Designing a small helical binder for a CdiI immunity protein

The site on this target, a CdiI immunity protein domain-containing protein from Sporomusaceae, posed a mixed chemical problem. Its helices and loops presented lysines, acidic side chains, tyrosines and a pair of glycines. A binder had to accommodate both kinds of charge while paying the cost of stripping water from polar groups.

Target sequence: MTPEWKELKNFLGGTFHQDITSPEEALEDYIESVDKDWIQTIMDITNSFLESNLTEEEKNKFIQTYAEIYFPAVGRKPVEWLEDVAIRFKKSLSDRDKGNKVIR

Starting binder, 79 residues in three helices: SEELEKKIKEYRRRLKEIQAAGEDGIDEAKELLNEVLEFMQNEDFDDDEDRYLGRLFYIVIQLRKFLRKIEAELEARKQ

Backbone model:
């Protein structure tokens, strides 16, 4: 396993586990609990994984191995779900920056 | 590990009791929060134990959420 995908593994397994109420709530709790620099880092790693040479099947297997989520009930393929996670990370970073940026 | 599983299950039991107790659970919440953080710092986690570390961190998150909620409620009553 590459070092960067070890961090993605840690995020998936550490955040989406048997004790959470829901994946959506767990993701929001994670975003609220870690700093902006780490959100940037884990988002970049997530996008690198999604953009890698792995097949969709290989990506899906990785995600299902480490995230304890029943994807048929989610109604999305694991890769599609992880793409949504990356979008949510991006939104969180944009939201934090709006208070400090000049509009235009 | 069975030892980590038992520890996490006990912490989750205490967390549930704290959440049910509301304001009456504040002191236990602070105690449990310190205890879990100390356990996480002192325990040596193998590379394949990420999920256990994540479950412990989740308990920390829930305790912090609980304390923030109670503090906000108490502050609202002062006004």
């Amino acid at each position: 396993m590459t070092p960067e995908w070890k961090e993605l593994k840690n995020f998936l397994g550490g955040t989406f586990h048997q004790d959470i109420t829901s994946p959506e709530e767990a993701l929001e709790d994670y975003i609220e609990s870690v700093d902006k620099d780490w959100i940037q880092t884990i988002m970049d790693i997530t996008n690198s994984f999604l953009e890698s040479n792995l097949t969709e099947e290989e990506k899906n297997k990785f995600i299902q191995t480490y995230a304890e989520i029943y994807f048929p009930a989610v109604g999305r393929k694991p890769v599609e779900w992880l793409e949504d996670v990356a979008i949510r990370f991006k939104k969180s970073l944009s939201d934090r920056d709006k208070g400090n940026k000049v509009i235009r | 590990s069975e030892e980590l599983e038992k520890k996490i299950k006990e912490y989750r039991r205490r967390l549930k009791e704290i959440q049910a107790a509301g304001e009456d659970g504040i002191d236990e919440a602070k105690e449990l929060l310190n205890e879990v953080l100390e356990f996480m710092q002192n325990e040596d986690f193998d590379d394949d134990e990420d999920r256990y570390l994540g479950r412990l961190f989740y308990i920390v998150i829930q305790l912090r959420k609980f304390l923030r909620k109670i503090e906000a409620e108490l502050e609202a009553r002062k006004q």

All structures and binding effects described here were computed, and none was measured. A script chose the edits, always in the binder, and each variant was built on and compared with the best design so far. The starting design had no reliable predicted placement on the target.

The variant with Asp24 to Gly in helix 2 and Arg55 to Asp in helix 3 was predicted to lose affinity. Neither it nor its parent docked convincingly, so contacts could not explain the difference.

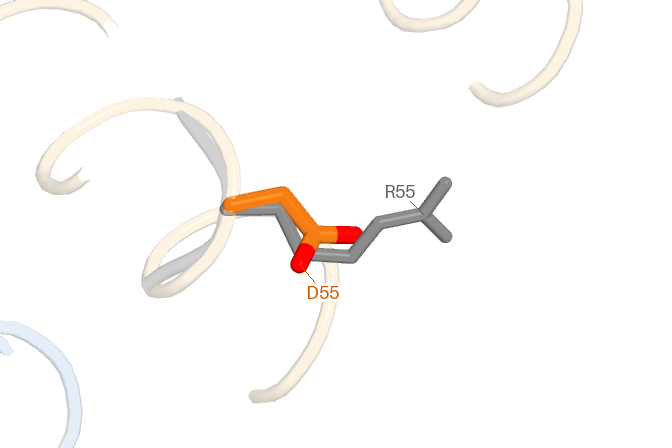
Arg55 to Asp, with the old binder laid onto the new pose and no target residue near enough to draw; close-ups show old side chains in gray, new ones in orange and target residues in blue. Each close-up shows one of several predicted models, with close polar atoms joined by dashes; the text counts only contacts that most of the models share.

With Phe57 to Leu and Tyr58 to Phe, both in helix 3, the modelled complex seemed more loosely bound. The pair removed one ring and one hydroxyl, but placement remained too uncertain to interpret. The starting design stayed.

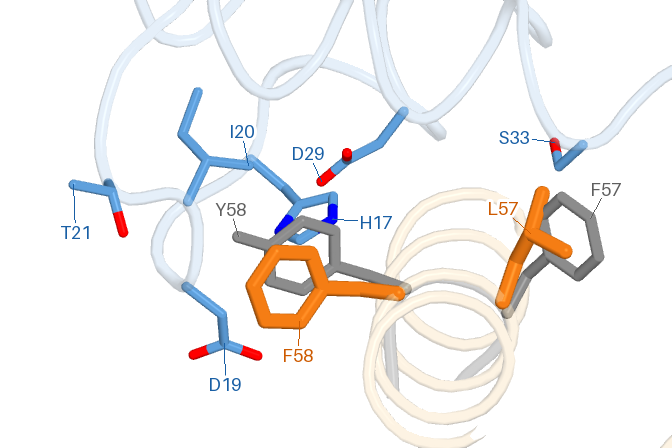
Tyr58 to Phe and Phe57 to Leu, with target His17, Asp19, Ile20 and Asp29.

Engineering Gly54 to Phe and Phe57 to Leu into helix 3 gave the target a far tighter predicted partner. A well-defined interface appeared, with Phe54 against target Lys9, Gly13 and Tyr66, and Leu57 against target Asn10 and Gly14. Glycine leaves backbone exposed, so the target's glycines plausibly offered room for bulky nonpolar groups. Although Leu57 had not sufficed in the previous pairing, Phe54 was never tested without it. Both edits were carried forward.

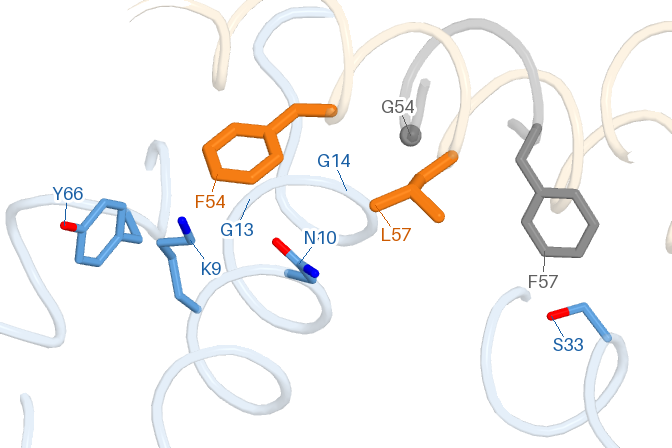
Gly54 to Phe and Phe57 to Leu, with target Lys9, Asn10, Gly13, Gly14 and Tyr66.

Relative to the best design so far, Leu57 to Lys with Arg68 to Lys was predicted to bind far worse, with no dependable docking. Leu57 had covered target Asn10 and Gly14, where a charge might be costly to bury. Farther along helix 3, Arg68 had touched target Glu32 and hydrogen-bonded to its backbone, which the shorter lysine might not reach.

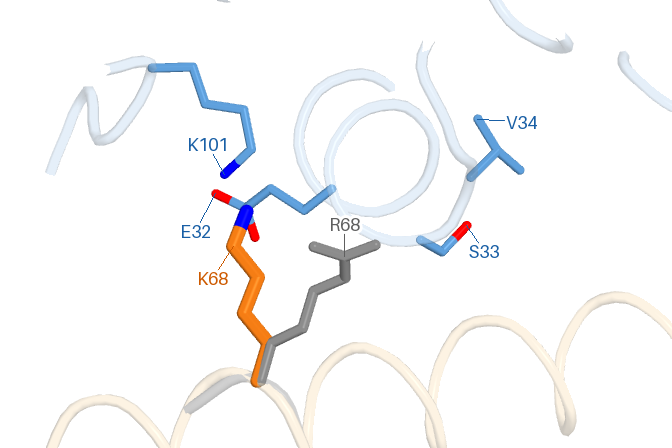
Arg68 to Lys, overlaid on the earlier pose, with target Glu32 and Ser33.

The complex bearing Arg64 to Lys and Leu67 to Ile, both in helix 3, was predicted to be tighter. Arg64 had only rested against target Ser33, whereas Lys64 also hydrogen-bonded to its backbone. Neither residue at 67 made a lasting contact. Binder Arg68 gained a salt bridge to target Glu32, while binder Ile61 lost contact with target Tyr30. The new polar bonds may have outweighed that loss, and both edits were kept.

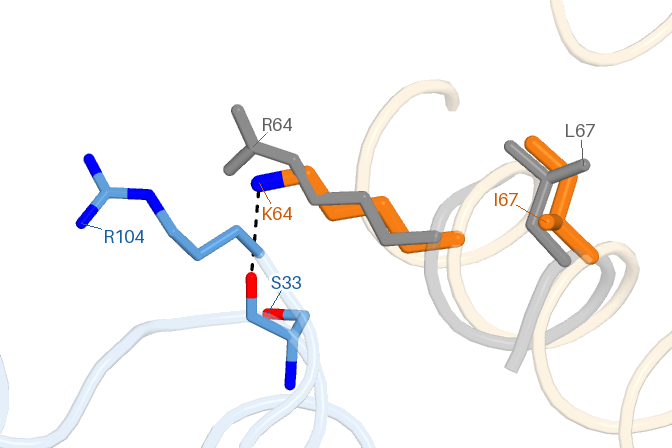
Arg64 to Lys and Leu67 to Ile, with target Ser33 and Arg104.

Next came Phe54 to Thr with Tyr58 to Gln, and the prediction was greatly reduced binding. Phe54 had lain over target Lys9, Gly13 and Tyr66, and Tyr58 against the target's loop residues His17 and Asp19. The binder no longer settled in place, perhaps because smaller polar groups could not replace two broad rings.

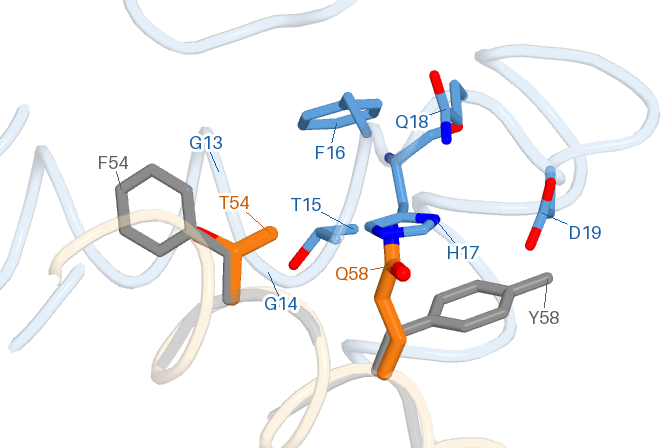
Phe54 to Thr and Tyr58 to Gln, overlaid on the earlier pose, with target Gly13, Gly14, His17 and Asp19.

The variant with Leu53 to Phe and Arg68 to Asp lost much of its predicted affinity, along with any clear orientation. Leu53, in helix 3, had only grazed target Asn10. Arg68 had bonded to target Glu32 and touched target Ile103, so aspartate there may have turned attraction into repulsion.

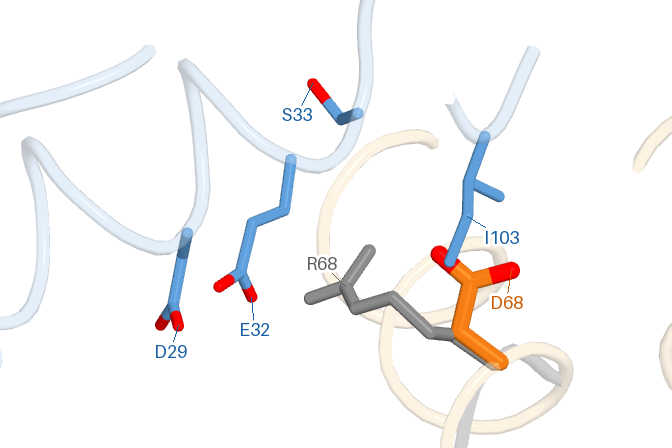
Arg68 to Asp, overlaid on the earlier pose, with target Asp29, Glu32 and Ile103.

With Arg12 to Trp in helix 1 and Arg55 to Leu in helix 3, the modelled complex seemed more tightly bound. Arg12 had scarcely reached target Asp19, whereas the broad Trp12 ring packed against it. Position 55 only brushed target His17 before and after, and binder Phe54 added contact with target Asn10. Extra packing may explain the gain, though the edits were not separated. Both were carried forward.

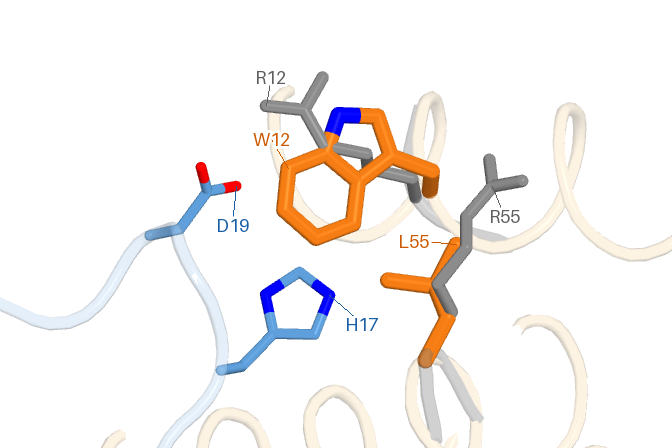
Arg12 to Trp and Arg55 to Leu, with target His17 and Asp19.

Introducing Leu57 to Tyr and Tyr58 to Gln gave the target a far looser predicted partner, with no trustworthy placement. Tyrosine may have been too bulky where Leu57 had met target Asn10, while glutamine again removed the ring beside target His17 and Asp19.

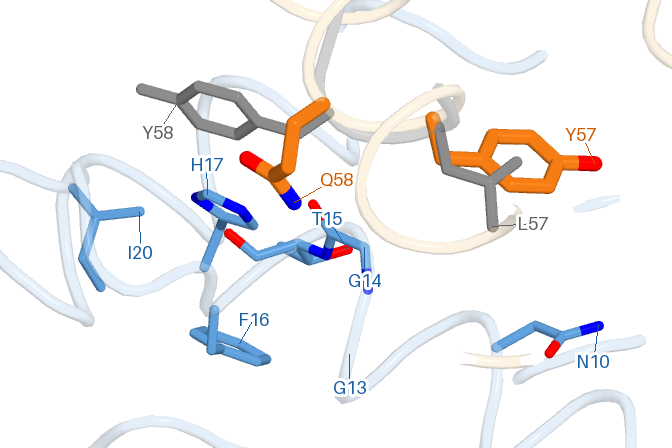
Tyr58 to Gln and Leu57 to Tyr, overlaid on the earlier pose, with target Asn10, Gly14 and His17.

Against the best design so far, Glu38 to Asp in helix 2 with Ile70 to Met in helix 3 was expected to bind about the same. Both edits were conservative, and neither position held a steady target contact before or after. They were not kept.

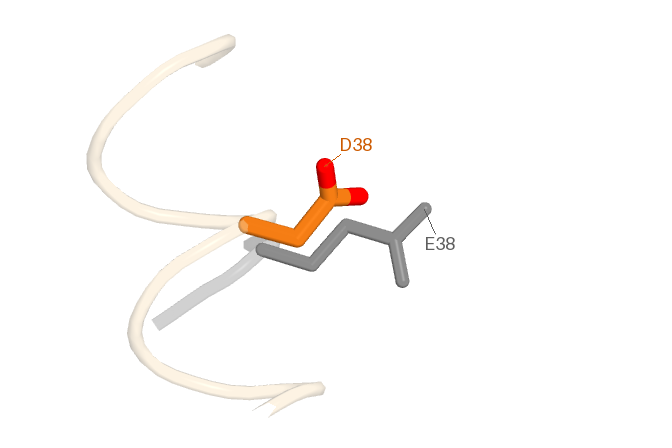
Glu38 to Asp, with no target residue near enough to draw.

The complex bearing Asp46 to Glu and Leu53 to Gln was predicted to be far looser, and its geometry became uncertain. Asp46, in the loop before helix 3, had no lasting target contact, and Leu53 had only skimmed target Asn10. Such sparse contacts did not explain the loss.

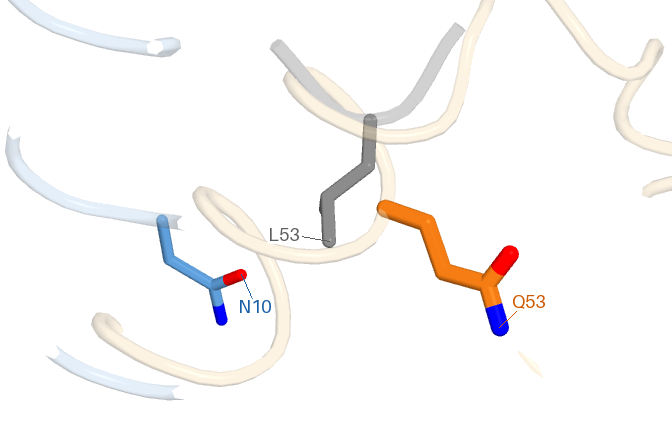
Leu53 to Gln, with target Asn10.

Next came Leu4 to Ile in helix 1 with Leu53 to Gln, and the prediction was greatly reduced binding, without a credible docked structure. Leu4 had not engaged the target. Suspicion therefore fell on the repeated glutamine: Leu53 may have supported the binder's own fold, although it was never edited alone.

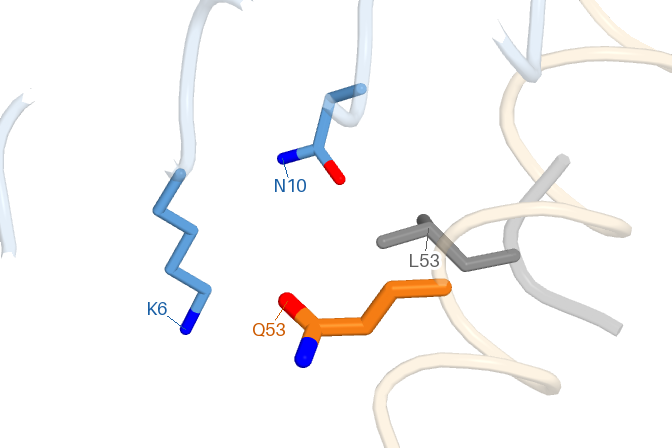
Leu53 to Gln, with target Lys6 and Asn10.

The variant with Leu53 to Gln and Lys64 to Leu lost much of its predicted affinity and could not be placed reliably. Leucine could not donate the hydrogen bond that Lys64 had made to the backbone of target Ser33, but the recurring Gln53 prevented blaming that alone.

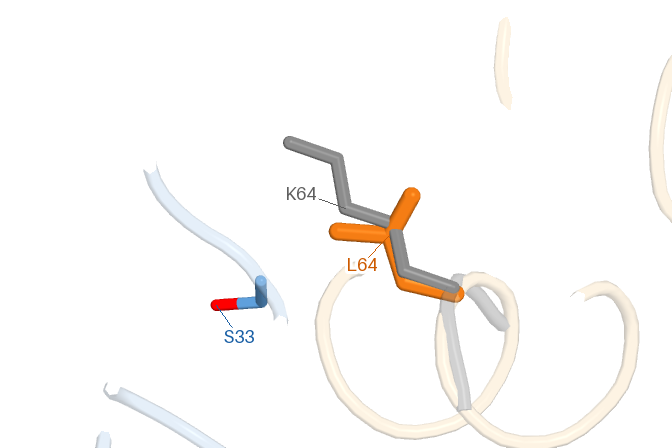
Lys64 to Leu, overlaid on the earlier pose, with target Ser33.

With Lys65 to His and Arg68 to Phe in helix 3, the modelled complex seemed far more loosely bound. Lys65 had formed salt bridges to target Glu25 and Asp29, whereas His65 touched and hydrogen-bonded to target Asp29 and Glu32. Phe68 still touched target Glu32 but lacked arginine's salt bridge and backbone bond. Elsewhere, binder Asp47 lost its salt bridge to target Lys9, Phe54 its contact with target Asn10, and Lys64 its bond to target Ser33. Largely neutral rings were apparently poor substitutes for positive charges on this acidic surface.

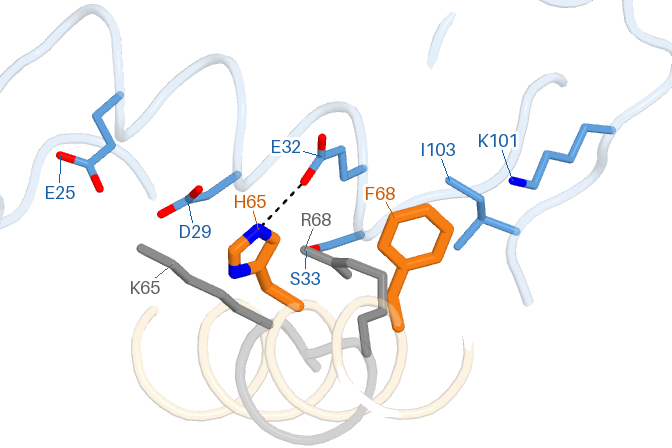
Lys65 to His and Arg68 to Phe, with target Glu25, Asp29 and Glu32.

Engineering Lys7 to Gln into helix 1 and Glu43 to Thr into a loop gave the target a far looser predicted partner, of uncertain orientation. Each edit removed a charge, but neither original residue had steadily touched the target, so contacts offered no explanation.

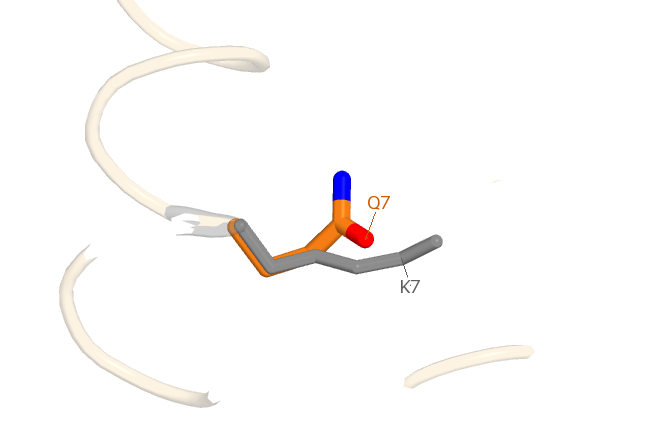
Lys7 to Gln, overlaid on the earlier pose, with no target residue near enough to draw.

Relative to the best design so far, Phe54 to His with Arg68 to Gln was predicted to bind far worse, and no clear interface remained. Histidine put a smaller, polar ring where Phe54 had covered target Lys9, Asn10, Gly13 and Tyr66. Glutamine could not form a salt bridge with target Glu32. Either change could have been responsible.

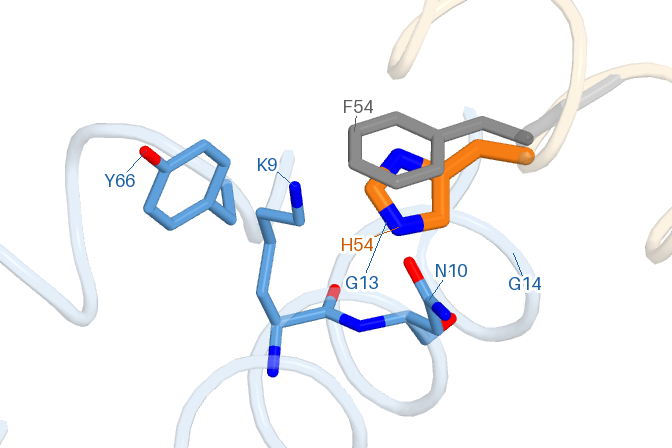
Phe54 to His, overlaid on the earlier pose, with target Lys9, Asn10, Gly13 and Tyr66.

The complex bearing Phe54 to Tyr and Lys65 to Arg was predicted to be far looser, with its docking in doubt. Both edits looked conservative, yet a hydroxyl might not fit where Phe54 had met target Gly13, and arginine might not reproduce lysine's geometry beside target Glu25 and Asp29.

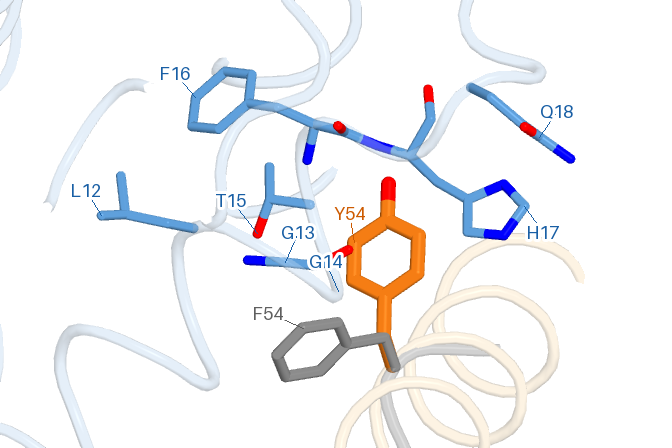
Phe54 to Tyr, overlaid on the earlier pose, with target Gly13, Gly14 and His17.

Next came Asp50 to Leu with Lys64 to Met, and the prediction was greatly reduced binding, with no settled placement. Asp50, early in helix 3, had formed a salt bridge with target Lys9, and Lys64 had bonded to the backbone of target Ser33. Nonpolar replacements could make neither bond, which probably contributed.

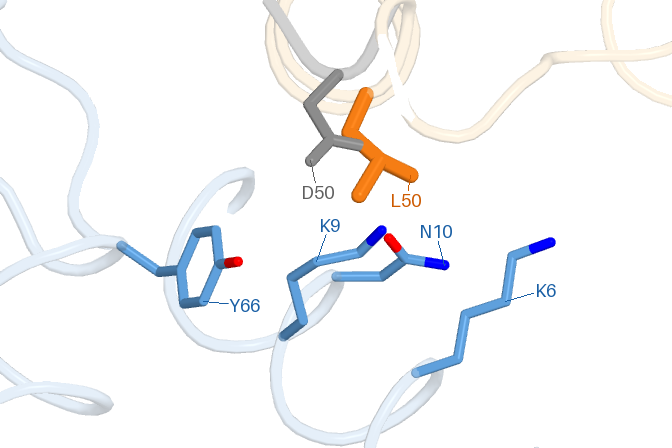
Asp50 to Leu, overlaid on the earlier pose, with target Lys6, Lys9, Asn10 and Tyr66.

The variant with Phe45 to Glu and Asp47 to Glu, both in the loop before helix 3, lost much of its predicted affinity and its defined position. Phe45 had only grazed target Lys6, while Asp47 had formed a salt bridge with target Lys9. Extra negative charge near these lysines was not enough, perhaps because the loop needed the ring or the shorter acid to hold its shape.

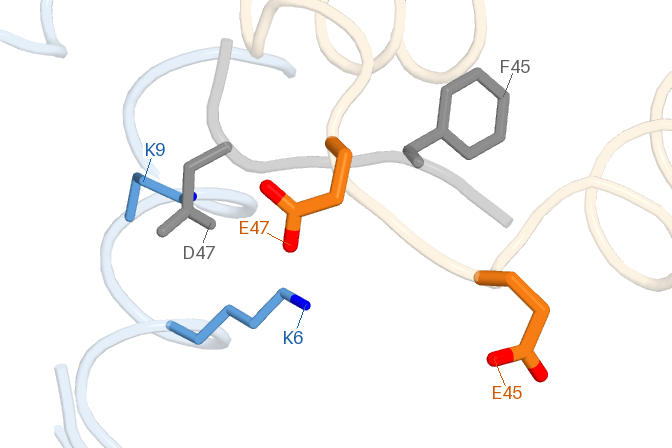
Asp47 to Glu and Phe45 to Glu, overlaid on the earlier pose, with target Lys6 and Lys9.

The best design overall carried Arg12 to Trp, Gly54 to Phe, Arg55 to Leu, Phe57 to Leu, Arg64 to Lys and Leu67 to Ile. It was predicted to bind far better than the start, through a confidently modelled interface.

Final sequence: SEELEKKIKEYWRRLKEIQAAGEDGIDEAKELLNEVLEFMQNEDFDDDEDRYLFLLLYIVIQLKKFIRKIEAELEARKQ

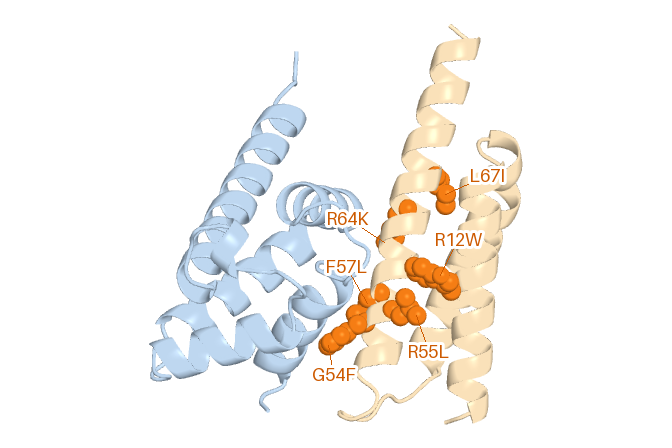
The whole final complex, with the target pale blue, the binder pale orange and side chains that differ from the start as orange spheres.

The predictions favored a binder whose third helix offered a nonpolar middle between oppositely charged ends. In the middle, they favored Phe54 over target Lys9, Asn10, Gly13 and Tyr66, Leu57 against target Asn10, and Ile61 against target Thr15 and Asp29. Aromatic rings suited the target's loop, with binder Tyr58 on His17 and Asp19, and binder Trp12 on Asp19. At one end, the short acids Asp47 and Asp50 paired with target Lys9. At the other, Lys64 bonded to the backbone of target Ser33, Lys65 paired with target Glu25 and Asp29, and Arg68 with target Glu32.

Because edits came in pairs, these single-position preferences remained inferences. The predictions argued against polar groups at binder positions 54 and 57, losing the ring at 58, removing or reversing the charges at either end, and replacing Leu53 despite its slight contact. Even conservative swaps at the interface called for caution.